# Minibinder design against a CHC2 zinc finger

The target is a CHC2 zinc finger from Nitrosomonadaceae, possibly a single domain of the protein.

Target sequence: MNATMRLLQDIKAYLSPRDFYRIELPTMASPRGDDWVNGGLCPFHADRHPGSYYVNLKTGAFCCFSCDANGGDIVSFLQLRDGLSFREALRKLADEWGV

Starting binder sequence: GELAEITRKVLRNRLKRFKAESDPERRRDIVRRVALIFEDLRDDARNDPDAQLREIAELGYRLARAAAGRGDLTPEEAGRLGRLIERLAEVQ

Computed backbone of the complex, before any changes:
């Protein structure tokens, strides 16, 4: 495994998507599960009504059925939301989440 | 470089977590994961022109592999590991 992918696997071992999304999605209600849940207002378009944006609290995947923003994990979320490269997203997680 | 800096930050965080951890099984898991990080860094650095990166990766691998075999780090080993980790800030 290359060193960059090793760092990703290690970071994911110490940061749950539930904890990540609880902070990063301030309009998400207290979730009642650990799989796909309503993520509140979509951060990827000018969303005014929660109902089309979902996140997976186990995997970190996300999907908006209104604007079609999607990704497979919390790293993909950061890349799309903040316009970051893969390595920039890893650095942000290490810095801001202590992981 | 960027890889060295990210690696330094992650390893610093793992050493901090190890020092705060009292559960032997969790300590063993942290040491095992640190050894894997150094192993892959060493393998990636094998053909890297930066001799300092190659040296840090080799020394870190040897230290972490031995510790992983025991499942723990002594305070002295943790100190040496910490100093190796901070040397990654000097890698070009």
């Amino acid at each position: 495994m290359n060193a960059t992918m090793r760092l990703l696997q290690d970071i994911k071992a110490y940061l749950s998507p539930r904890d990540f999304y609880r902070i990063e999605l301030p309009t998400m209600a207290s979730p009642r599960g650990d799989d796909w849940v309503n993520g509140g207002l979509c951060p990827f378009h000018a969303d005014r009504h929660p109902g089309s944006y979902y996140v997976n609290l186990k995997t970190g995947a996300f999907c908006c059925f209104s604007c079609d923003a999607n990704g497979g994990d919390i790293v993909s979320f950061l890349q799309l939301r903040d316009g970051l490269s893969f390595r920039e997203a890893l650095r942000k997680l290490a810095d801001e989440w202590g992981v | 470089g960027e890889l060295a800096e990210i690696t330094r930050k992650v390893l610093r965080n793992r050493l901090k977590r190890f020092k705060a951890e009292s559960d032997p099984e969790r300590r063993r898991d942290i040491v095992r994961r640190v050894a894997l990080i150094f192993e892959d860094l060493r393998d990636d650095a094998r053909n890297d022109p930066d001799a300092q990166l190659r040296e840090i990766a080799e020394l870190g691998y040897r230290l972490a592999r031995a510790a992983a075999g025991r499942g723990d780090l002594t305070p002295e080993e943790a100190g040496r590991l910490g100093r190796l980790i901070e040397r990654l800030a000097e890698v070009q």

All structures and binding outcomes described here are computational predictions, not measurements.

## 1. Candidate E2V, R33I, D40K

In the starting binder, the first baseline, E2 lies against target R87 and R33 against target Y14, while D40 touches target M1 and A3 and forms a salt bridge with R6. With all three replaced, predicted affinity is far lower, and the model cannot place the binder reliably. D40K puts a positive charge beside the target's arginine, a plausible source of repulsion, although the other edits may contribute.

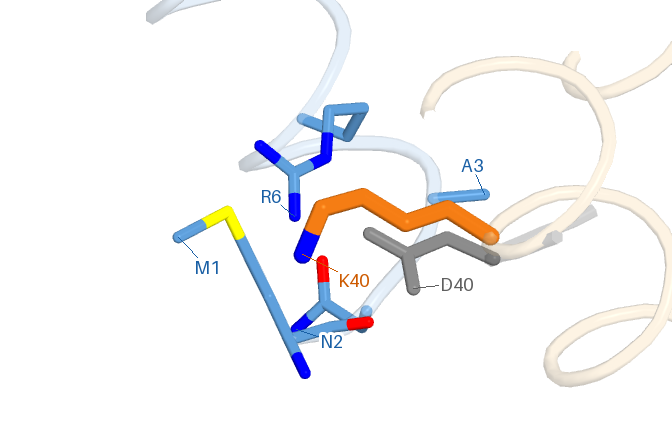
D40K overlaid on the baseline pose near target M1, A3 and R6, with the old side chain gray, the new one orange and target residues blue. These views use one predicted model apiece and draw its polar contacts as dashes; the text counts only contacts that most of the models share.

## 2. Candidate T7V, K9R, L36A, I37F

On binder helix 1, T7 grazes target L7, and K9 meets target R91 and pairs with D95. On helix 2, L36 touches target R6, and I37 sits against target R6, L7 and D10. The candidate scores far below the baseline, with no dependable bound structure. A phenyl ring may be too bulky for the space I37 fills, but its effect cannot be separated from the rest.

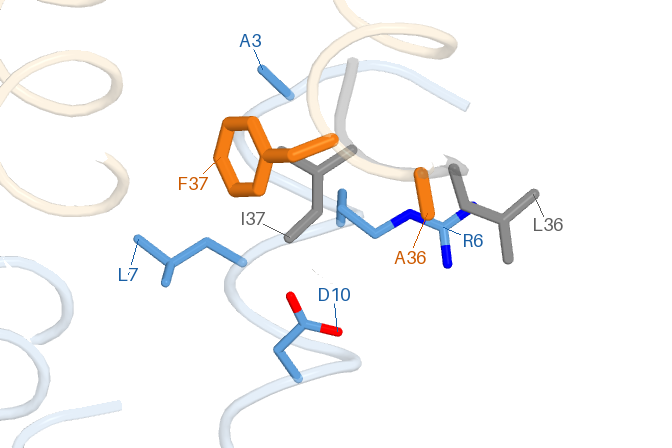
I37F and L36A with target A3, R6, L7 and D10.

## 3. Candidate I6L, A20G, E39Q

Binder I6, on helix 1, contacts target L7, R87 and R91, whereas A20 and E39 have no lasting contact. Predicted affinity is higher, and all three edits enter the baseline. Leucine keeps target L7 and R91 and exchanges R87 for L90; the other new residues stay clear of the target. Branching farther from the backbone, leucine may fit better between the target's leucines, though it is not tested alone.

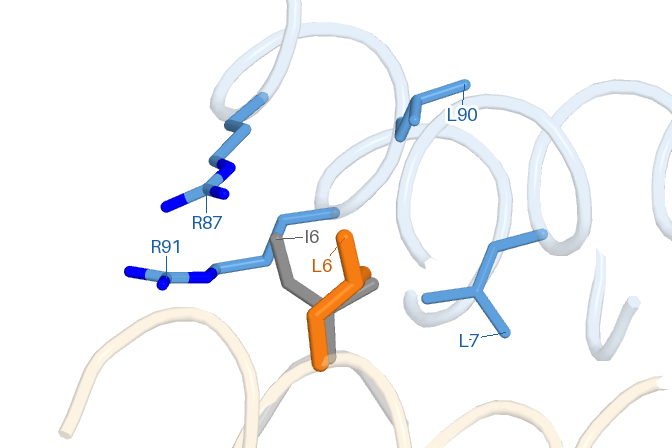
I6L among target L7, R87, L90 and R91.

## 4. Candidate L6Y, I37V

Both edits alter binder residues that touch target L7: L6 also reaches target L90 and R91, and I37 target R6 and D10. The calculation strongly disfavors the pair and leaves the binding mode unresolved. Tyrosine brings a large, polar-tipped ring into an aliphatic site, while valine shortens the contact from helix 2. Either could spoil the fit.

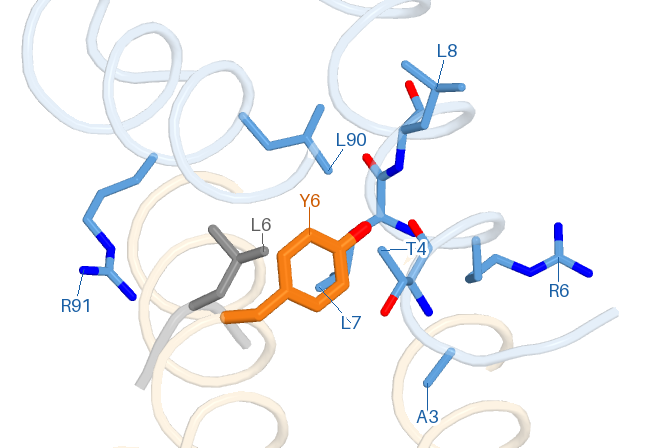
L6Y overlaid on the baseline pose, near target L7, L90 and R91.

## 5. Candidate L6F, R17H, L36I, D44P

Binder L6 occupies the site at target L7, L90 and R91, R17 rests on target Y14, and L36 on target R6. D44 contacts target N2 and A3, hydrogen bonding to the latter's backbone. By the model, this candidate is much less likely to bind, and its position is uncertain. An aromatic ring may again crowd binder position 6, and proline both removes the aspartate's hydrogen-bonding group and could distort helix 2.

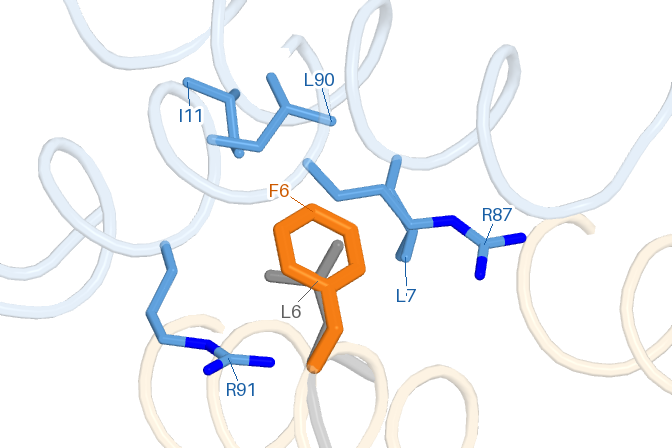
L6F overlaid on the baseline pose, near target L7, I11, L90 and R91.

## 6. Candidate K9R, V10Y, I30L

Binder K9 lies along target R91 and pairs with D95, V10 sits against target L7 and I11, and I30 only brushes target Y14. The result scores far below the baseline.

Binder R9 keeps the salt bridge but brings its charge close to target R91. The tyrosine leaves target I11, touching L7, L90, A94 and V99 and hydrogen bonding to the L90 backbone, while binder L30 settles against target Y14. Other contacts shift too: binder R33 gains a salt bridge with target D10, but binder R14 loses packing against target D10 and V99, and binder I37 against target R6. Repulsion and a disturbed fit probably outweigh the additions.

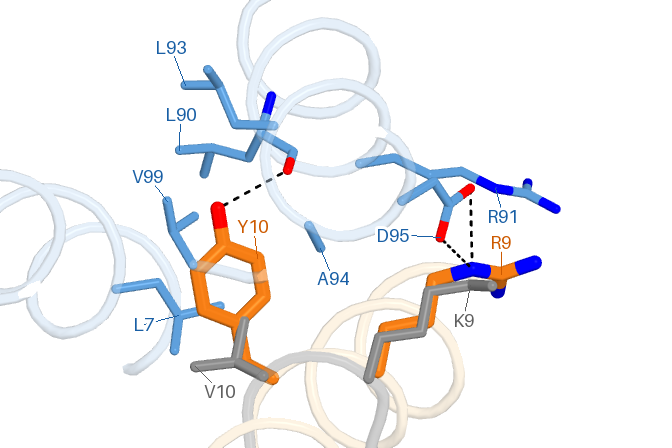
V10Y and K9R with target L7, L90, R91, A94, D95 and V99.

## 7. Candidate R17M, A35K

Binder R17, on helix 1, leans on target Y14, while A35 on helix 2 makes no persistent contact. The calculation favors this candidate, and both edits are carried forward. Methionine retains target Y14 and adds V99, and the new lysine stays off the target. A flexible nonpolar chain plausibly suits this aromatic and aliphatic patch better than arginine does, although A35K could help indirectly.

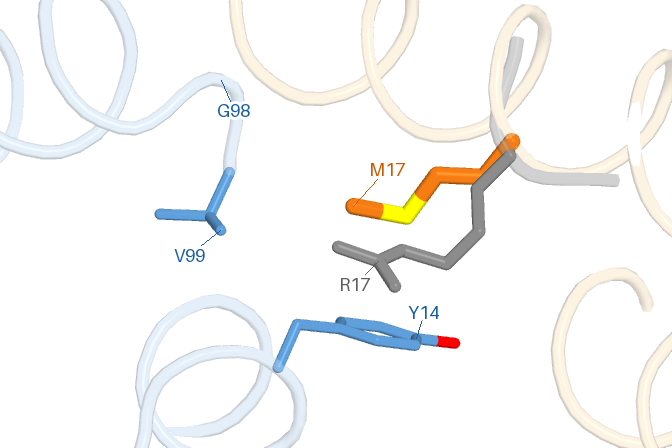
R17M beside target Y14, G98 and V99.

## 8. Candidate L6S, K9Q, D29F

Binder L6 contacts target L7, L90 and R91, K9 forms the salt bridge to target D95, and D29 lies at the fringe of target Y14. Predicted affinity falls steeply, and no credible complex emerges. Serine gives up most of leucine's nonpolar surface and glutamine cannot form an ion pair, so helix 1 probably loses two anchors together. The phenylalanine's role is unknown.

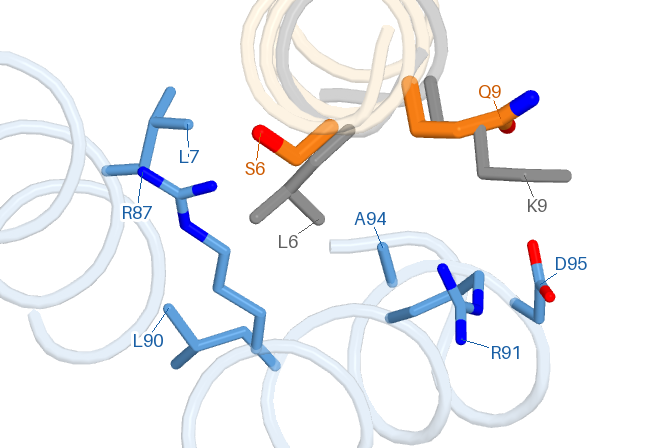
L6S and K9Q overlaid on the baseline pose, near target L7, L90, R91 and D95.

## 9. Candidate L36E, A45V, L59Q

Of these binder residues, only L36 consistently meets the target, at R6; A45 is on helix 2 and L59 on helix 3. The candidate scores about level with the baseline, which is retained. Glutamate keeps the contact with target R6 and adds a salt bridge, while the other new residues remain outside the interface. The bridge may add little because binder D40 already pairs with that arginine.

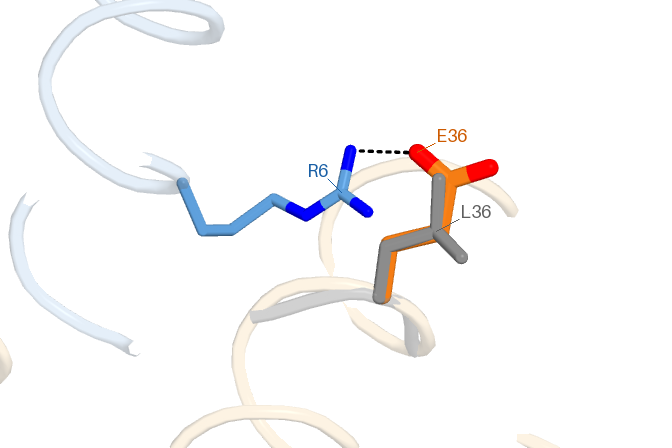
L36E next to target R6.

## 10. Candidate L6I, T7V, L36A, D40S

Binder L6 reaches target L7, L90 and R91, and T7 skims target L7. Binder L36 and D40 both contact target R6, with D40 forming a salt bridge and also touching target M1. The model rates this candidate less likely to bind.

Isoleucine trades target L90 back for R87, valine contacts target L7, and alanine still touches target R6. Serine meets target A3 and hydrogen bonds to R6 and the M1 backbone, but the salt bridge is gone. Binder R14 also loses packing against target D10, and binder I37 against target L7. Neutral hydrogen bonds may not make up for the lost ion pair and looser nonpolar fit.

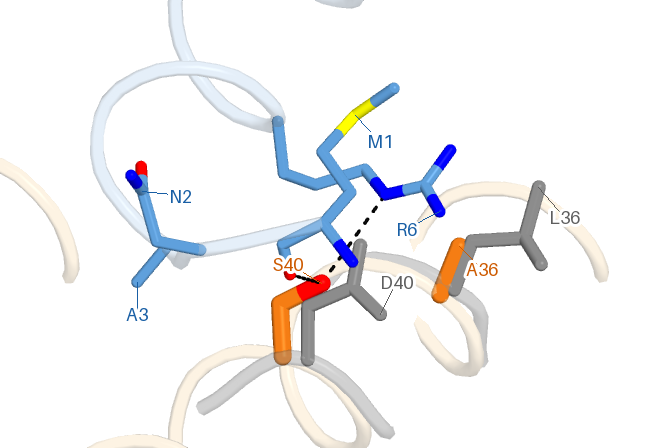
D40S and L36A with target M1, N2, A3 and R6.

## 11. Candidate L3M, V10A, R14Q, R33W

Binder L3 touches target A3, V10 target L7 and I11, and R33 target Y14. Binder R14 pairs with target D10, lies against Y14 and V99, and hydrogen bonds to the V99 backbone. The combination is heavily disfavored by the calculation, which finds no convincing arrangement. Glutamine lacks arginine's charge and reach, and alanine probably leaves a gap over the target's nonpolar residues. Neither is established as the cause.

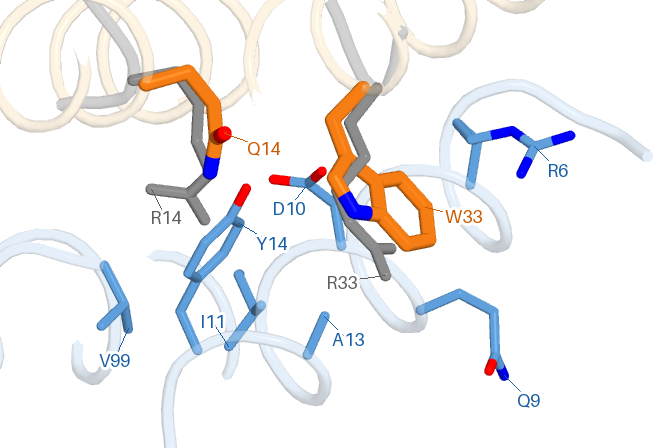
R14Q and R33W overlaid on the baseline pose, near target D10, A13, Y14 and V99.

## 12. Candidate N13D, R14Q, R33K, L41M

Binder N13 hydrogen bonds to the backbone of target A94 and touches G98 and V99, while R14 links target D10, Y14 and V99. Binder R33 rests on target Y14, and L41 is marginally near target A3. Predicted affinity is much lower, with the binder's placement in doubt. Aspartate cannot donate a hydrogen bond to a backbone carbonyl as asparagine can, so, together with R14Q, it may release the target's C-terminal end.

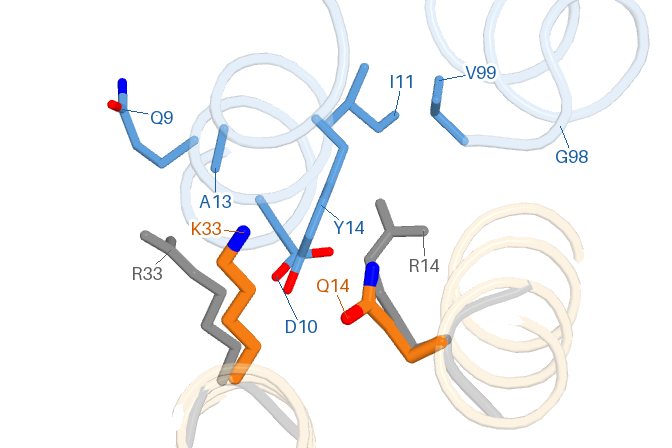
R14Q and R33K overlaid on the baseline pose, near target D10, Y14, G98 and V99.

## 13. Candidate L3I, L41E

Binder L3, on helix 1, contacts target A3, which L41 on helix 2 only just reaches. This candidate scores well below the baseline, a large drop.

Isoleucine meets target T4 and R87 instead of A3, and the glutamate makes no stable contact. Binder E5 gains a salt bridge to target R91, binder K9 reaches target A94, and binder D29 hydrogen bonds to target Y14. However, binder E2 loses a salt bridge to target R87, and packing lapses between binder R14 and target D10 and between binder I37 and target L7. Such scattered changes suggest that the binder shifts into a poorer position.

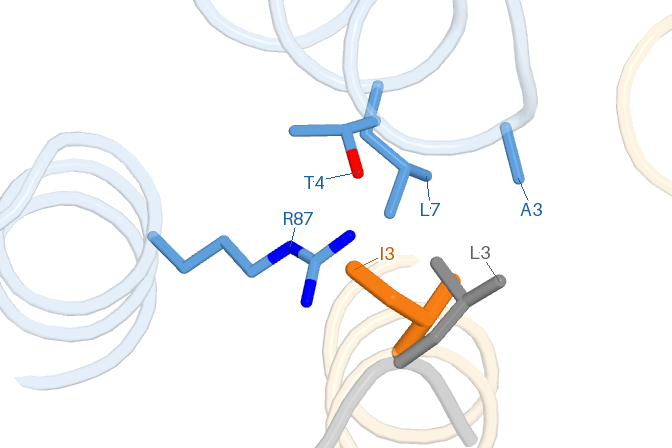
L3I with target A3, T4, L7 and R87.

## 14. Candidate K9Y, N13W, D40E

Binder K9 and D40 form salt bridges with target D95 and R6, respectively, and binder N13 hydrogen bonds to the backbone of target A94. Binding becomes far less likely in the model, and the complex is poorly defined. The two aromatic residues probably disrupt the polar links from helix 1 and crowd the target's C-terminal end. D40E preserves charge, though its extra length could alter the pairing.

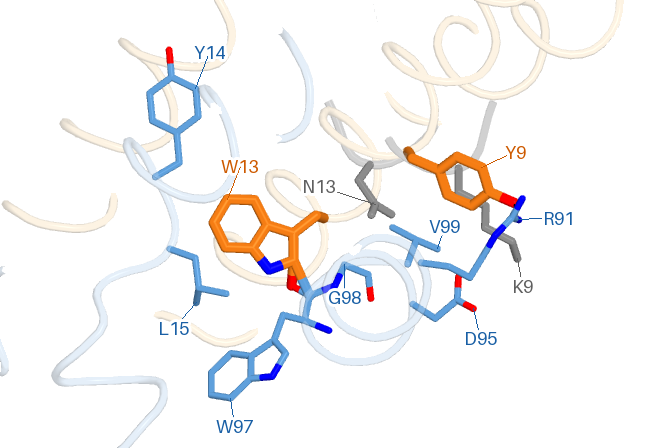
K9Y and N13W near target R91, D95, G98 and V99.

## 15. Candidate R8S, E25A, D29E, Y61F

Binder D29 makes only glancing contact with target Y14, and R8, E25 and Y61, on helices 1, 2 and 3, have no regular contact. The candidate scores above the baseline and replaces it, with all four edits kept. The new residues are just as peripheral, but binder T7 now rests on target L7, and binder R33 reaches target A13. A subtle adjustment of the helices is possible; the edited residues' own contacts do not explain the gain.

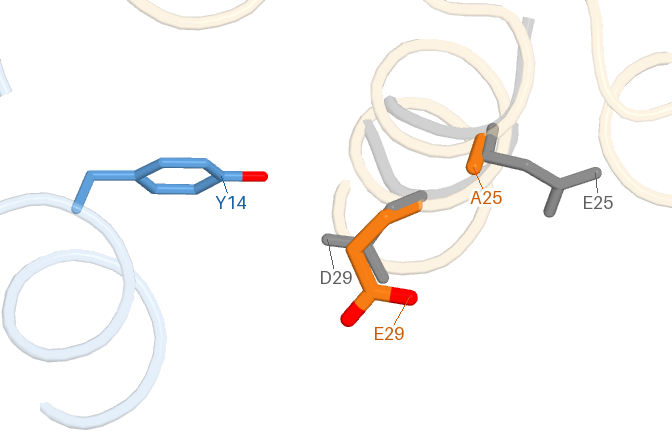
D29E and E25A shown with target Y14.

## 16. Candidate E5A, R14G, I30A, L36F

Binder E5 grazes target R91, I30 now lies against target Y14, and L36 touches target R6. Binder R14 contacts target Y14 and bonds to both D10 and the V99 backbone. The calculation disfavors these edits by a wide margin and yields no trustworthy pose. Glycine removes all of the arginine's side-chain interactions and may weaken helix 1, while I30A probably further uncovers target Y14.

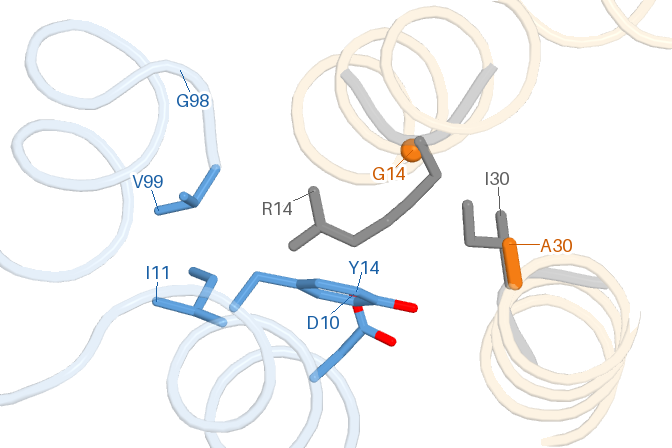
R14G and I30A overlaid on the baseline pose, near target D10, Y14 and V99.

## 17. Candidate K9G, R33K

Binder K9 runs along target R91 and pairs with D95, and R33 lies against target A13 and Y14. Predicted affinity drops sharply, and the model settles on no reliable binding mode. Glycine eliminates the salt bridge and favors helices poorly. Lysine keeps the charge at binder position 33 but lacks the flat guanidinium group that can lie against a tyrosine, so both edits may matter.

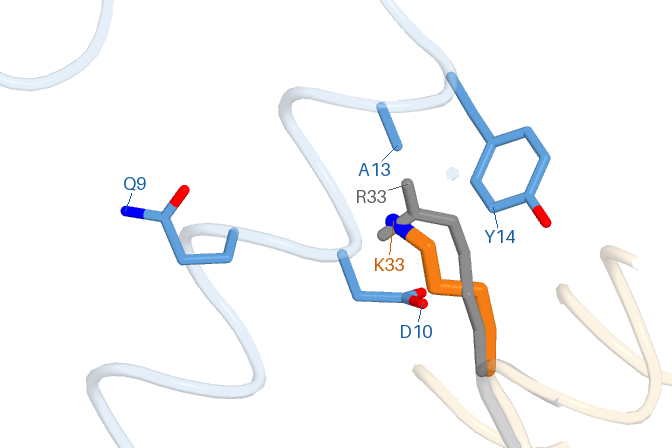
R33K overlaid on the baseline pose, near target D10, A13 and Y14.

## What the predictions favor

The best design is candidate 15, which carries I6L, R8S, R17M, A20G, E25A, D29E, A35K, E39Q and Y61F. It scores far above the starting binder, and its interface is predicted with confidence.

Final binder sequence: GELAELTSKVLRNRLKMFKGESDPARRREIVRRVKLIFQDLRDDARNDPDAQLREIAELGFRLARAAAGRGDLTPEEAGRLGRLIERLAEVQ

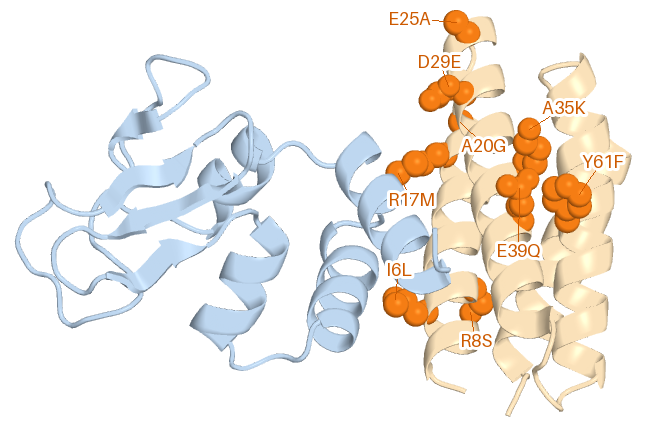
The whole final complex, with the target pale blue, the binder pale orange and side chains that differ from the start as orange spheres.

The predictions favor medium-sized aliphatic side chains around target L7, I11 and L90: leucine at binder position 6, valine at 10 and isoleucine at 37, with L3 covering target A3. Around target Y14, they favor methionine at binder position 17, which also reaches target V99, supported by binder I30 and R33.

Complementary polar groups surround these contacts. Binder K9 pairs with target D95, R14 with target D10, D40 with target R6, and E2 with target R87 and R91. Binder N13, R14 and D44 hydrogen bond to the target backbone at A94, V99 and A3, respectively.

The calculations argue against aromatic rings at binder positions 6, 10 and 37, very small residues at 6 and 10, and replacement of K9, N13, R14, R33 or D40, even by similar residues. Because edits are always tested in groups, these individual preferences remain inferences. Extra contacts alone do not raise predicted affinity; the favored candidates are those that leave the existing salt bridges and central packing in place.